Student: The site centres on a target glycine, in a strand whose backbone pairs with the binder. The target is a HicB-like antitoxin domain-containing protein from Paenibacillus, and the binder is a 90-residue minibinder.

Target sequence: MLAAPLNTTNFLKGMMIMTALKLQILFEEDKAEGNVSAYIPVFRLGVLGDTLEEARANAIDLVQAELEIAKQQGRAIPKDTAIIETICFDDVVAQK

Starting binder: DVLADSKQVGDFLFEIWVLYDDDGKISKIIVYFINLKTGIRLIIAKRNFYKDASGKRVMEKWNAKFNIKNEKVKKAAYEMIKEADRISHQ

Structure prediction before any mutation:
Amino acid sequence: MLAAPLNTTNFLKGMMIMTALKLQILFEEDKAEGNVSAYIPVFRLGVLGDTLEEARANAIDLVQAELEIAKQQGRAIPKDTAIIETICFDDVVAQK
Amino acid sequence: DVLADSKQVGDFLFEIWVLYDDDGKISKIIVYFINLKTGIRLIIAKRNFYKDASGKRVMEKWNAKFNIKNEKVKKAAYEMIKEADRISHQ
Repeated sequence: MLAAPLNTTNFLKGMMIMTALKLQILFEEDKAEGNVSAYIPVFRLGVLGDTLEEARANAIDLVQAELEIAKQQGRAIPKDTAIIETICFDDVVAQK
Repeated sequence: DVLADSKQVGDFLFEIWVLYDDDGKISKIIVYFINLKTGIRLIIAKRNFYKDASGKRVMEKWNAKFNIKNEKVKKAAYEMIKEADRISHQ
């Protein structure tokens, strides 16, 4: 391991020297309702927007609220373990 | 941050959360709609409060959207949003 020493260390922990939080958000257009949903698996949390841009903005805003609540309650931030896969099914009944 | 109100209708739970800033002023109100069987939580309404460039506190318009089809549950959703609106004007 090429450690440039982390001599910036825990002494500087009051600074916002942070690992970026990465989490997955699933966006889905609902043509019947004319809106877009955002679902955040790590929080089991969903929100709507009128457009993808609005749904994304709402999701970001609400993730920040969830992080604040977790911090105040002394809860750890869960790891995002969601996986999205494409699975091919060979013999599917064709629908027209 | 405070759970200001809740209401259960069948297998669904509504919660009103009020978040406060460091000065003790409301910063955000969130209305959750929770399926108690799945644990999935939907935000059906939210409202933010912030200071504009001149330092004046601004209350955003409600961002309120939901796809509830059951009429009894939908009525409860509107009642909870109305209560959240009342709280936002305190």

Tutor: That is the target's Gly46, which meets the binder's fourth strand, while a neighbouring target helix offers both nonpolar and acidic side chains. Every structure and binding verdict here comes from computation, not experiment. Each variant makes its swaps in the incumbent, the best binder so far.

Student: Is swapping aspartate 1 to glutamine and tyrosine 20 to asparagine a downgrade from the start?

Tutor: No, a predicted upgrade, and it becomes the incumbent. The binder's Asp1 sits near the target's Glu68, a like charge. Gln1 loses a backbone hydrogen bond to target Gln72 but still rests against it, and position 20 only grazes the target either way. Relief of repulsion may help, though neither swap is tested alone.

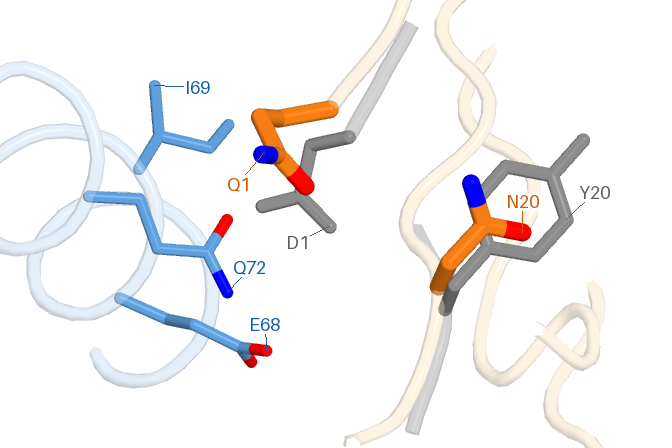
Aspartate 1 to glutamine and tyrosine 20 to asparagine, with old side chains gray, new ones orange, and target Glu68, Ile69 and Gln72 blue. These views use one predicted model apiece and draw its polar contacts as dashes; the discussion ignores those that don't recur across predictions.

Student: Does valine 2 to leucine, with asparagine 20 to arginine, damage binding?

Tutor: It doesn't; predicted binding improves, and both swaps carry forward. In the binder's opening loop, Val2 has no lasting contact, whereas Leu2 lies against target Gln72 and Gln73. Binder Arg20 only brushes Gln72, but the adjacent Leu19 gains contact with target Glu68. Leucine's longer reach plausibly contributes.

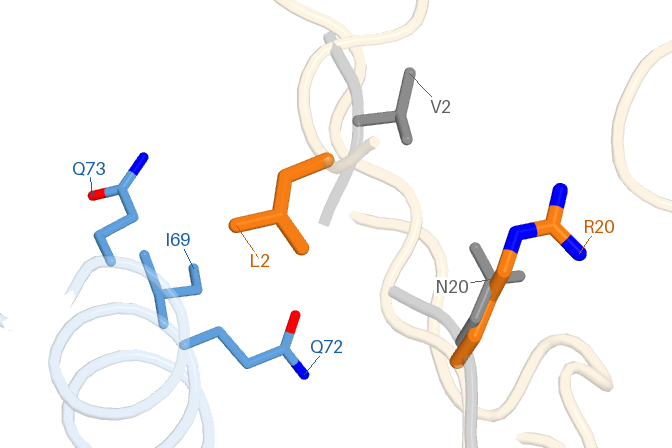
Valine 2 to leucine and asparagine 20 to arginine, beside target Ile69, Gln72 and Gln73.

Student: Imagine the incumbent with glycine 39 to tyrosine and phenylalanine 66 to tyrosine. How does affinity compare?

Tutor: Much lower, as modelled. The binder's new Tyr39 contacts the target's Tyr39, Leu45 and Gly46, while binder position 66 loses its faint touch on target Leu48. The pose shifts: binder Leu19 and Lys28 leave target Ala65, and Lys28 trades its salt bridge from target Asp61 to Glu68. The local gains seem to cost the fit along the helix.

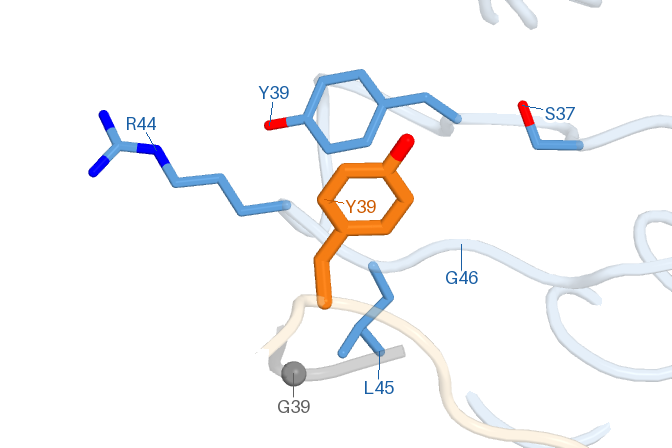
Glycine 39 to tyrosine, with the old binder laid onto the new pose, near target Tyr39, Arg44, Leu45 and Gly46.

Student: Should aspartate 5 to serine count as a downgrade?

Tutor: No, essentially a lateral move in the prediction, so the incumbent stays. Neither residue at this first-strand position keeps contact with the target.

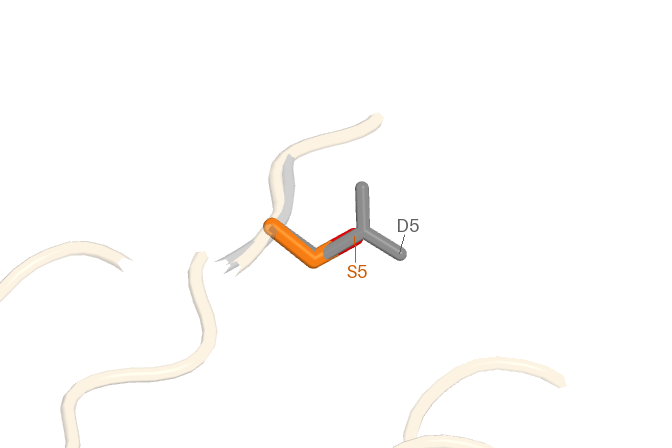
Aspartate 5 to serine, with no target residue close enough to draw.

Student: Assess whether tyrosine 32 to arginine, with leucine 42 to lysine, damages binding.

Tutor: It does; predicted binding suffers. On the binder's third strand, Tyr32 lies against target Leu45 and hydrogen-bonds to Glu66. Arginine forms a salt bridge with that glutamate but gives up the packing, and binder Lys42 scarcely reaches target Gly46, where leucine sits snugly. The new charge pair apparently cannot repay the lost contacts.

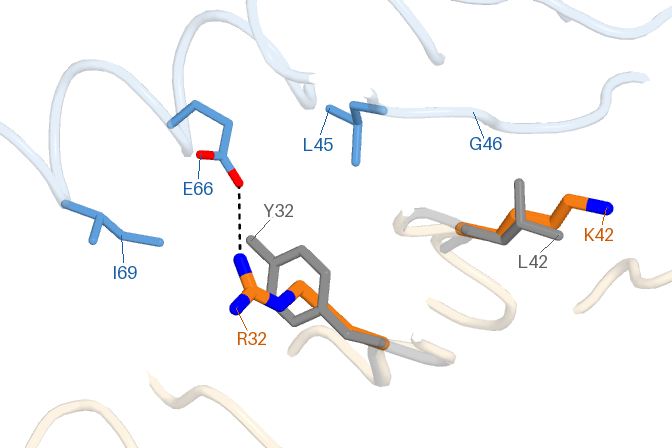
Tyrosine 32 to arginine and leucine 42 to lysine, near target Leu45, Gly46 and Glu66.

Student: Suppose the only swaps are isoleucine 40 to tryptophan and asparagine 67 to lysine. What happens to affinity?

Tutor: It is predicted to fall. Binder position 40 stays on the fringe. Lys67 keeps the binder loop against target Glu33 and adds a salt bridge to Asp30, but binder Lys69 loses its bridge to Glu33. That may be a poor exchange, though the tryptophan could also matter.

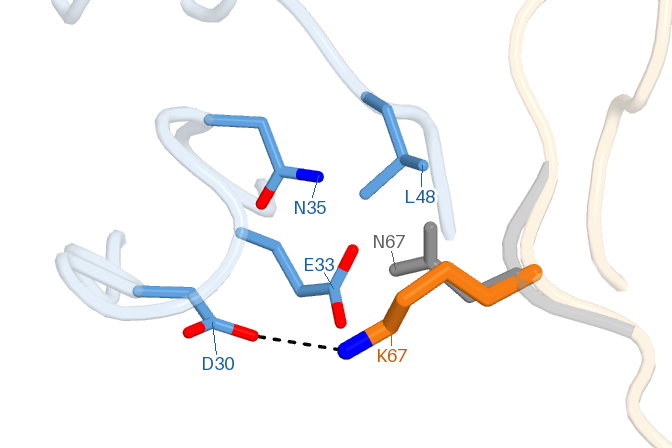
Asparagine 67 to lysine, near target Asp30, Glu33 and Asn35.

Student: Is leucine 19 to tyrosine, with lysine 65 to tryptophan, a downgrade?

Tutor: Yes, a large predicted downgrade, with no reliable placement of the binder. Its Leu19 normally nestles against target Ala65, Glu68 and Ile69, and its Lys65 runs along target Leu48, Gly49 and Asp50 and pairs with Glu54. The rings may be too bulky, and tryptophan cannot supply the charge.

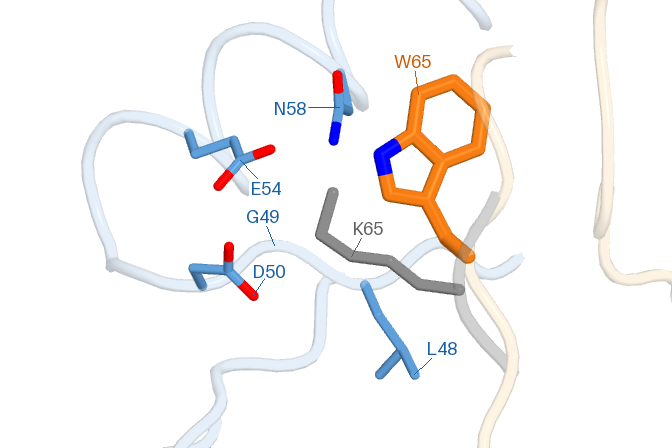
Lysine 65 to tryptophan, near target Leu48, Gly49, Asp50 and Glu54.

Student: Do arginine 41 to leucine and phenylalanine 66 to leucine harm binding?

Tutor: They do; modelled binding suffers badly, and the pose becomes uncertain. The binder's Arg41 pairs its backbone with target Arg44 and Gly46, leans on Leu45, hydrogen-bonds to the Phe43 backbone and forms a salt bridge with Glu66. Leucine cannot make those last two links. Binder Phe66 only skims the target, but this variant cannot separate the swaps.

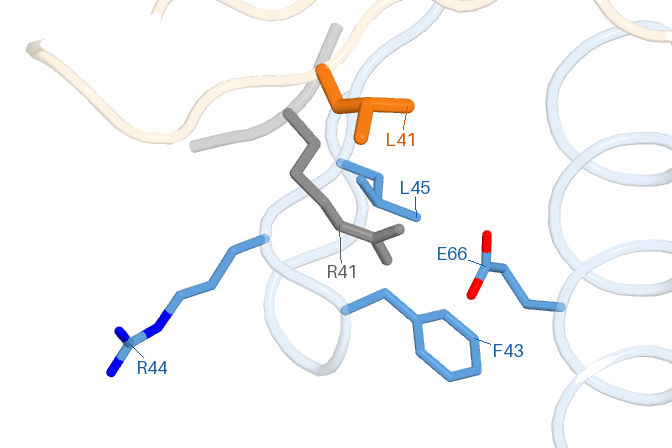
Arginine 41 to leucine, near target Phe43, Arg44, Leu45 and Glu66.

Student: Imagine arginine 41 to methionine alone. How does affinity compare?

Tutor: Far lower than the incumbent's, by prediction. Methionine keeps the backbone pairing and the contact with target Leu45, but loses the links to Phe43 and Glu66. Binder Asn67 also leaves target Glu33. This suggests that arginine's charged, hydrogen-bonding tip matters, and a long nonpolar chain is not enough.

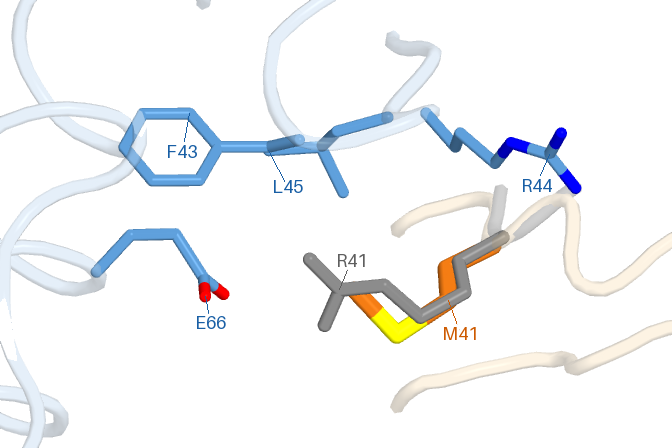
Arginine 41 to methionine, beside target Phe43, Leu45 and Glu66.

Student: Is tryptophan 17 to arginine, with leucine 19 to lysine, a step down?

Tutor: Yes, a steep one in the prediction, leaving no trustworthy pose. Both original residues project from the binder's second strand onto the target helix, sharing Ile69. Charged replacements probably suit that nonpolar patch poorly, despite the acids nearby.

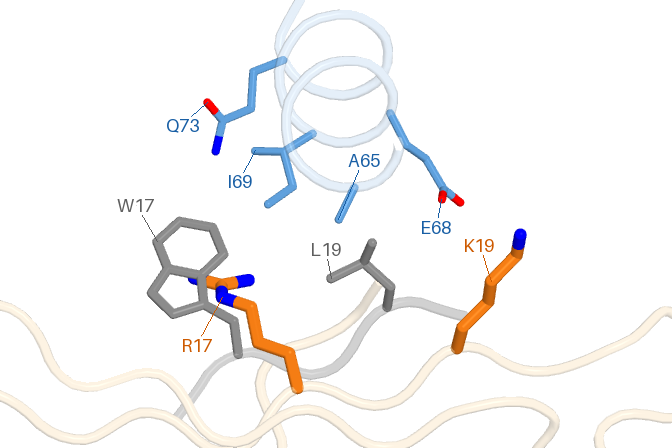
Tryptophan 17 to arginine and leucine 19 to lysine, near target Ala65, Glu68, Ile69 and Gln73.

Student: Does arginine 41 to valine, with isoleucine 43 to tryptophan, damage binding?

Tutor: It does; computed binding suffers greatly. Binder Val41 keeps the backbone pairing but lacks arginine's polar links. Binder Ile43 fits against target Leu45 and Leu62 and shares a backbone hydrogen bond with Gly46, whereas tryptophan merely grazes Gly46. It may be too large, though losing arginine could explain the drop by itself.

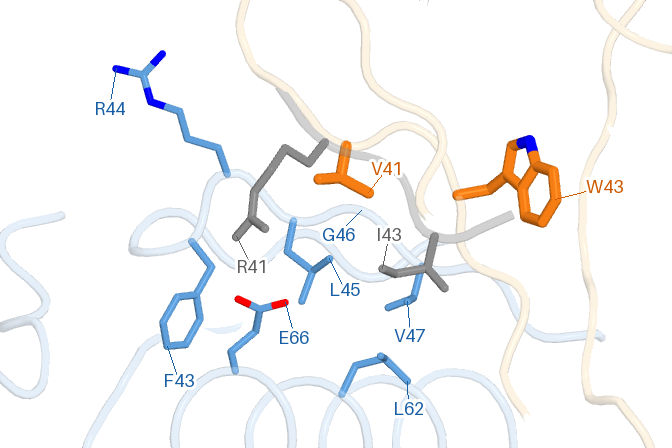
Arginine 41 to valine and isoleucine 43 to tryptophan, near target Leu45, Gly46, Leu62 and Glu66.

Student: Picture leucine 19 to phenylalanine with isoleucine 30 to arginine. Where does affinity land?

Tutor: Far lower, as predicted. Binder Phe19 retains only target Ile69, and binder Arg30 abandons target Leu62 for a salt bridge with Asp61. The binder's Lys28 switches from that aspartate to target Glu68, and its Trp17 and Tyr32 lose contacts too. The new bridge seems to displace an existing one while sacrificing packing.

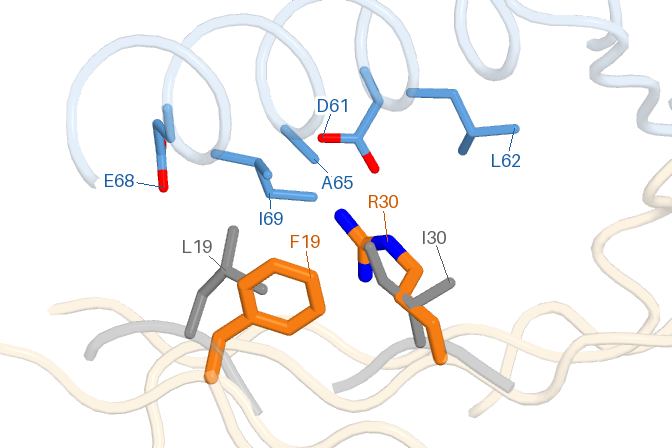
Leucine 19 to phenylalanine and isoleucine 30 to arginine, near target Asp61, Leu62, Ala65 and Ile69.

Student: Should arginine 41 to glutamate be considered a downgrade?

Tutor: Yes, a severe predicted downgrade. Only the backbone pairing with target Arg44 and Gly46 survives. An acid cannot form a salt bridge with target Glu66, and, as with methionine, the backbone bonds appear insufficient.

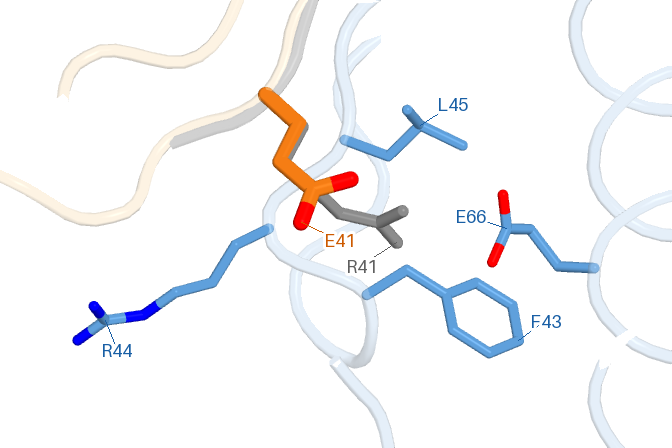
Arginine 41 to glutamate, near target Phe43, Arg44, Leu45 and Glu66.

Student: Assess whether isoleucine 43 to alanine damages binding.

Tutor: It doesn't; predicted binding improves, making this the incumbent. Alanine gives up target Leu45 but keeps the Gly46 backbone bond and the Leu62 contact, while binder Lys46 now also presses against target Asp61. A smaller side chain may let the surfaces settle together, although the contacts explain the gain only partly.

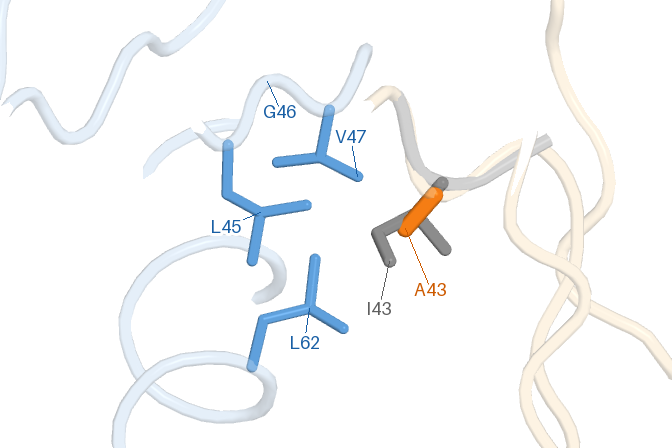
Isoleucine 43 to alanine, near target Leu45, Gly46, Val47 and Leu62.

Student: If the only difference is lysine 69 to arginine, how does affinity compare?

Tutor: Expected affinity is roughly unchanged, and lysine stays. Either positive side chain links this binder loop to target Glu33 through a salt bridge.

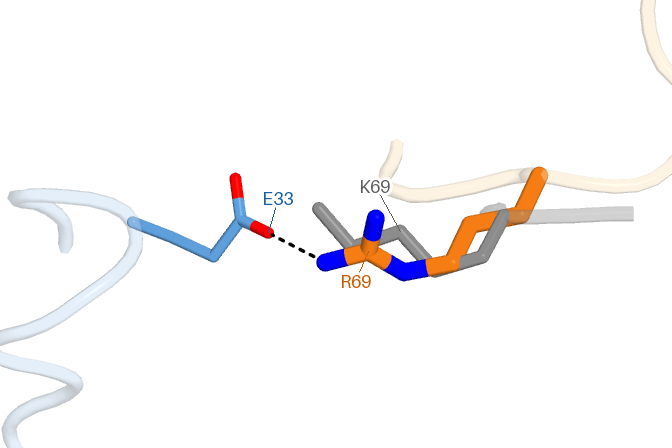
Lysine 69 to arginine, beside target Glu33.

Student: Is threonine 38 to serine a downgrade?

Tutor: No, a predicted sideways move, so threonine remains. Both make the same backbone hydrogen bond from this loop to target Arg44, which presumably has no need of threonine's methyl group.

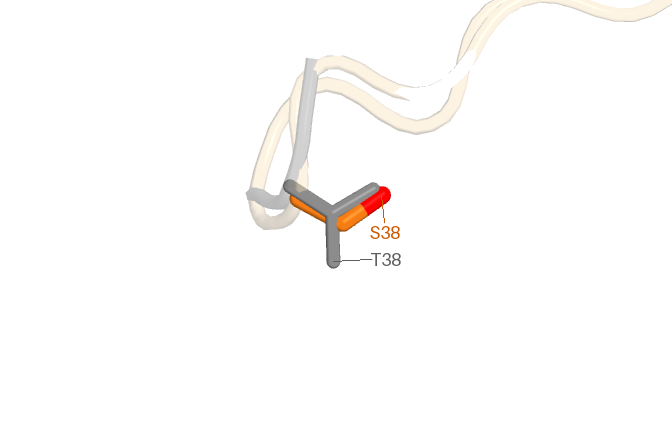
Threonine 38 to serine, with no target residue near enough to draw.

Student: Does tyrosine 32 to isoleucine, with lysine 46 to glutamate, hurt binding?

Tutor: It does; modelled binding suffers heavily. Binder Ile32 loses the hydrogen bond to target Glu66 and hardly reaches Leu45. Binder Lys46 engages target Asn58, Asp61 and Leu62, whereas glutamate puts a negative charge beside Asp61, which also loses its bond from binder Asn48. Repulsion and lost packing may both contribute.

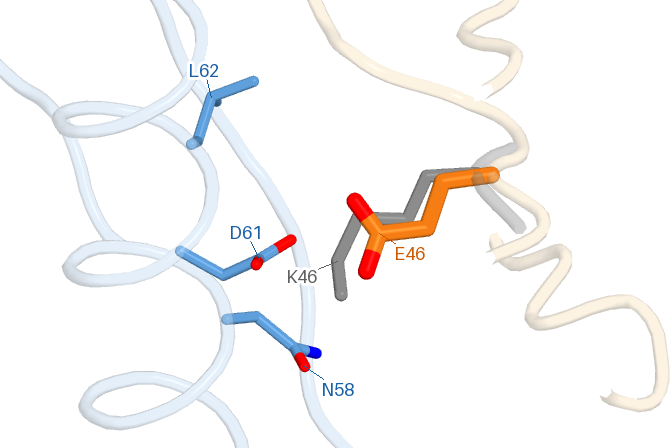
Lysine 46 to glutamate, near target Asn58, Asp61 and Leu62.

Student: Imagine aspartate 5 to serine with asparagine 70 to aspartate. How does affinity compare?

Tutor: It is predicted to be comparable, and the incumbent stands. Neither position holds a contact with the target, before or after.

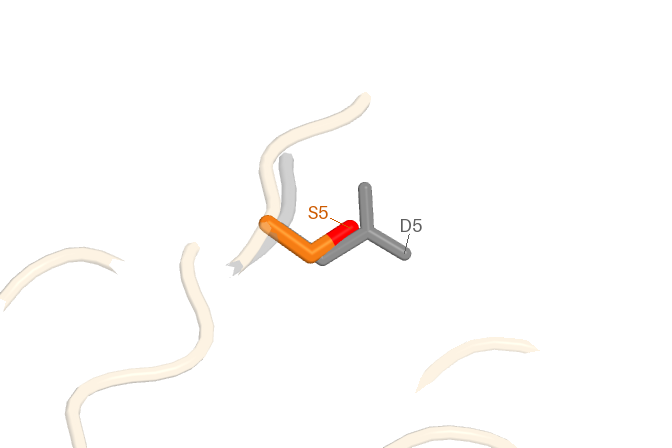
Aspartate 5 to serine, with no target residue within drawing range.

Student: Which design is best overall?

Tutor: The one carrying aspartate 1 to glutamine, valine 2 to leucine, tyrosine 20 to arginine and isoleucine 43 to alanine. Its predicted binding is far better than the start's, and its interface is modelled with confidence.

Final binder: QLLADSKQVGDFLFEIWVLRDDDGKISKIIVYFINLKTGIRLAIAKRNFYKDASGKRVMEKWNAKFNIKNEKVKKAAYEMIKEADRISHQ

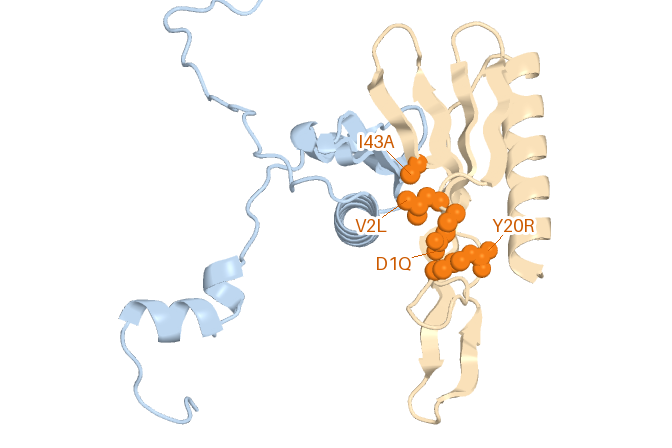
The whole final complex, with the target pale blue, the binder pale orange, and side chains that differ from the start as orange spheres.

Student: What does this target want from a binder?

Tutor: The predictions favor a strand that pairs with target Arg44 and Gly46, with arginine at binder position 41 to reach the target's Phe43 backbone and Glu66, and alanine over isoleucine at binder position 43. Single swaps support both side-chain choices.

The other preferences are less certain, because they come from paired swaps. The binder's Leu2, Trp17, Leu19 and Ile30 give nonpolar cover to the target helix from Leu62 to Gln73, and its Tyr32 combines packing with a hydrogen bond. Positive residues at binder positions 28 and 46 meet target Asp61, and another at 65 meets target Glu54. At binder position 69, a single swap shows lysine and arginine serving about equally.

The predictions disfavor acids facing the target's acidic residues, charges or larger rings replacing binder Leu19, and new salt bridges gained at the expense of existing packing or charge pairs.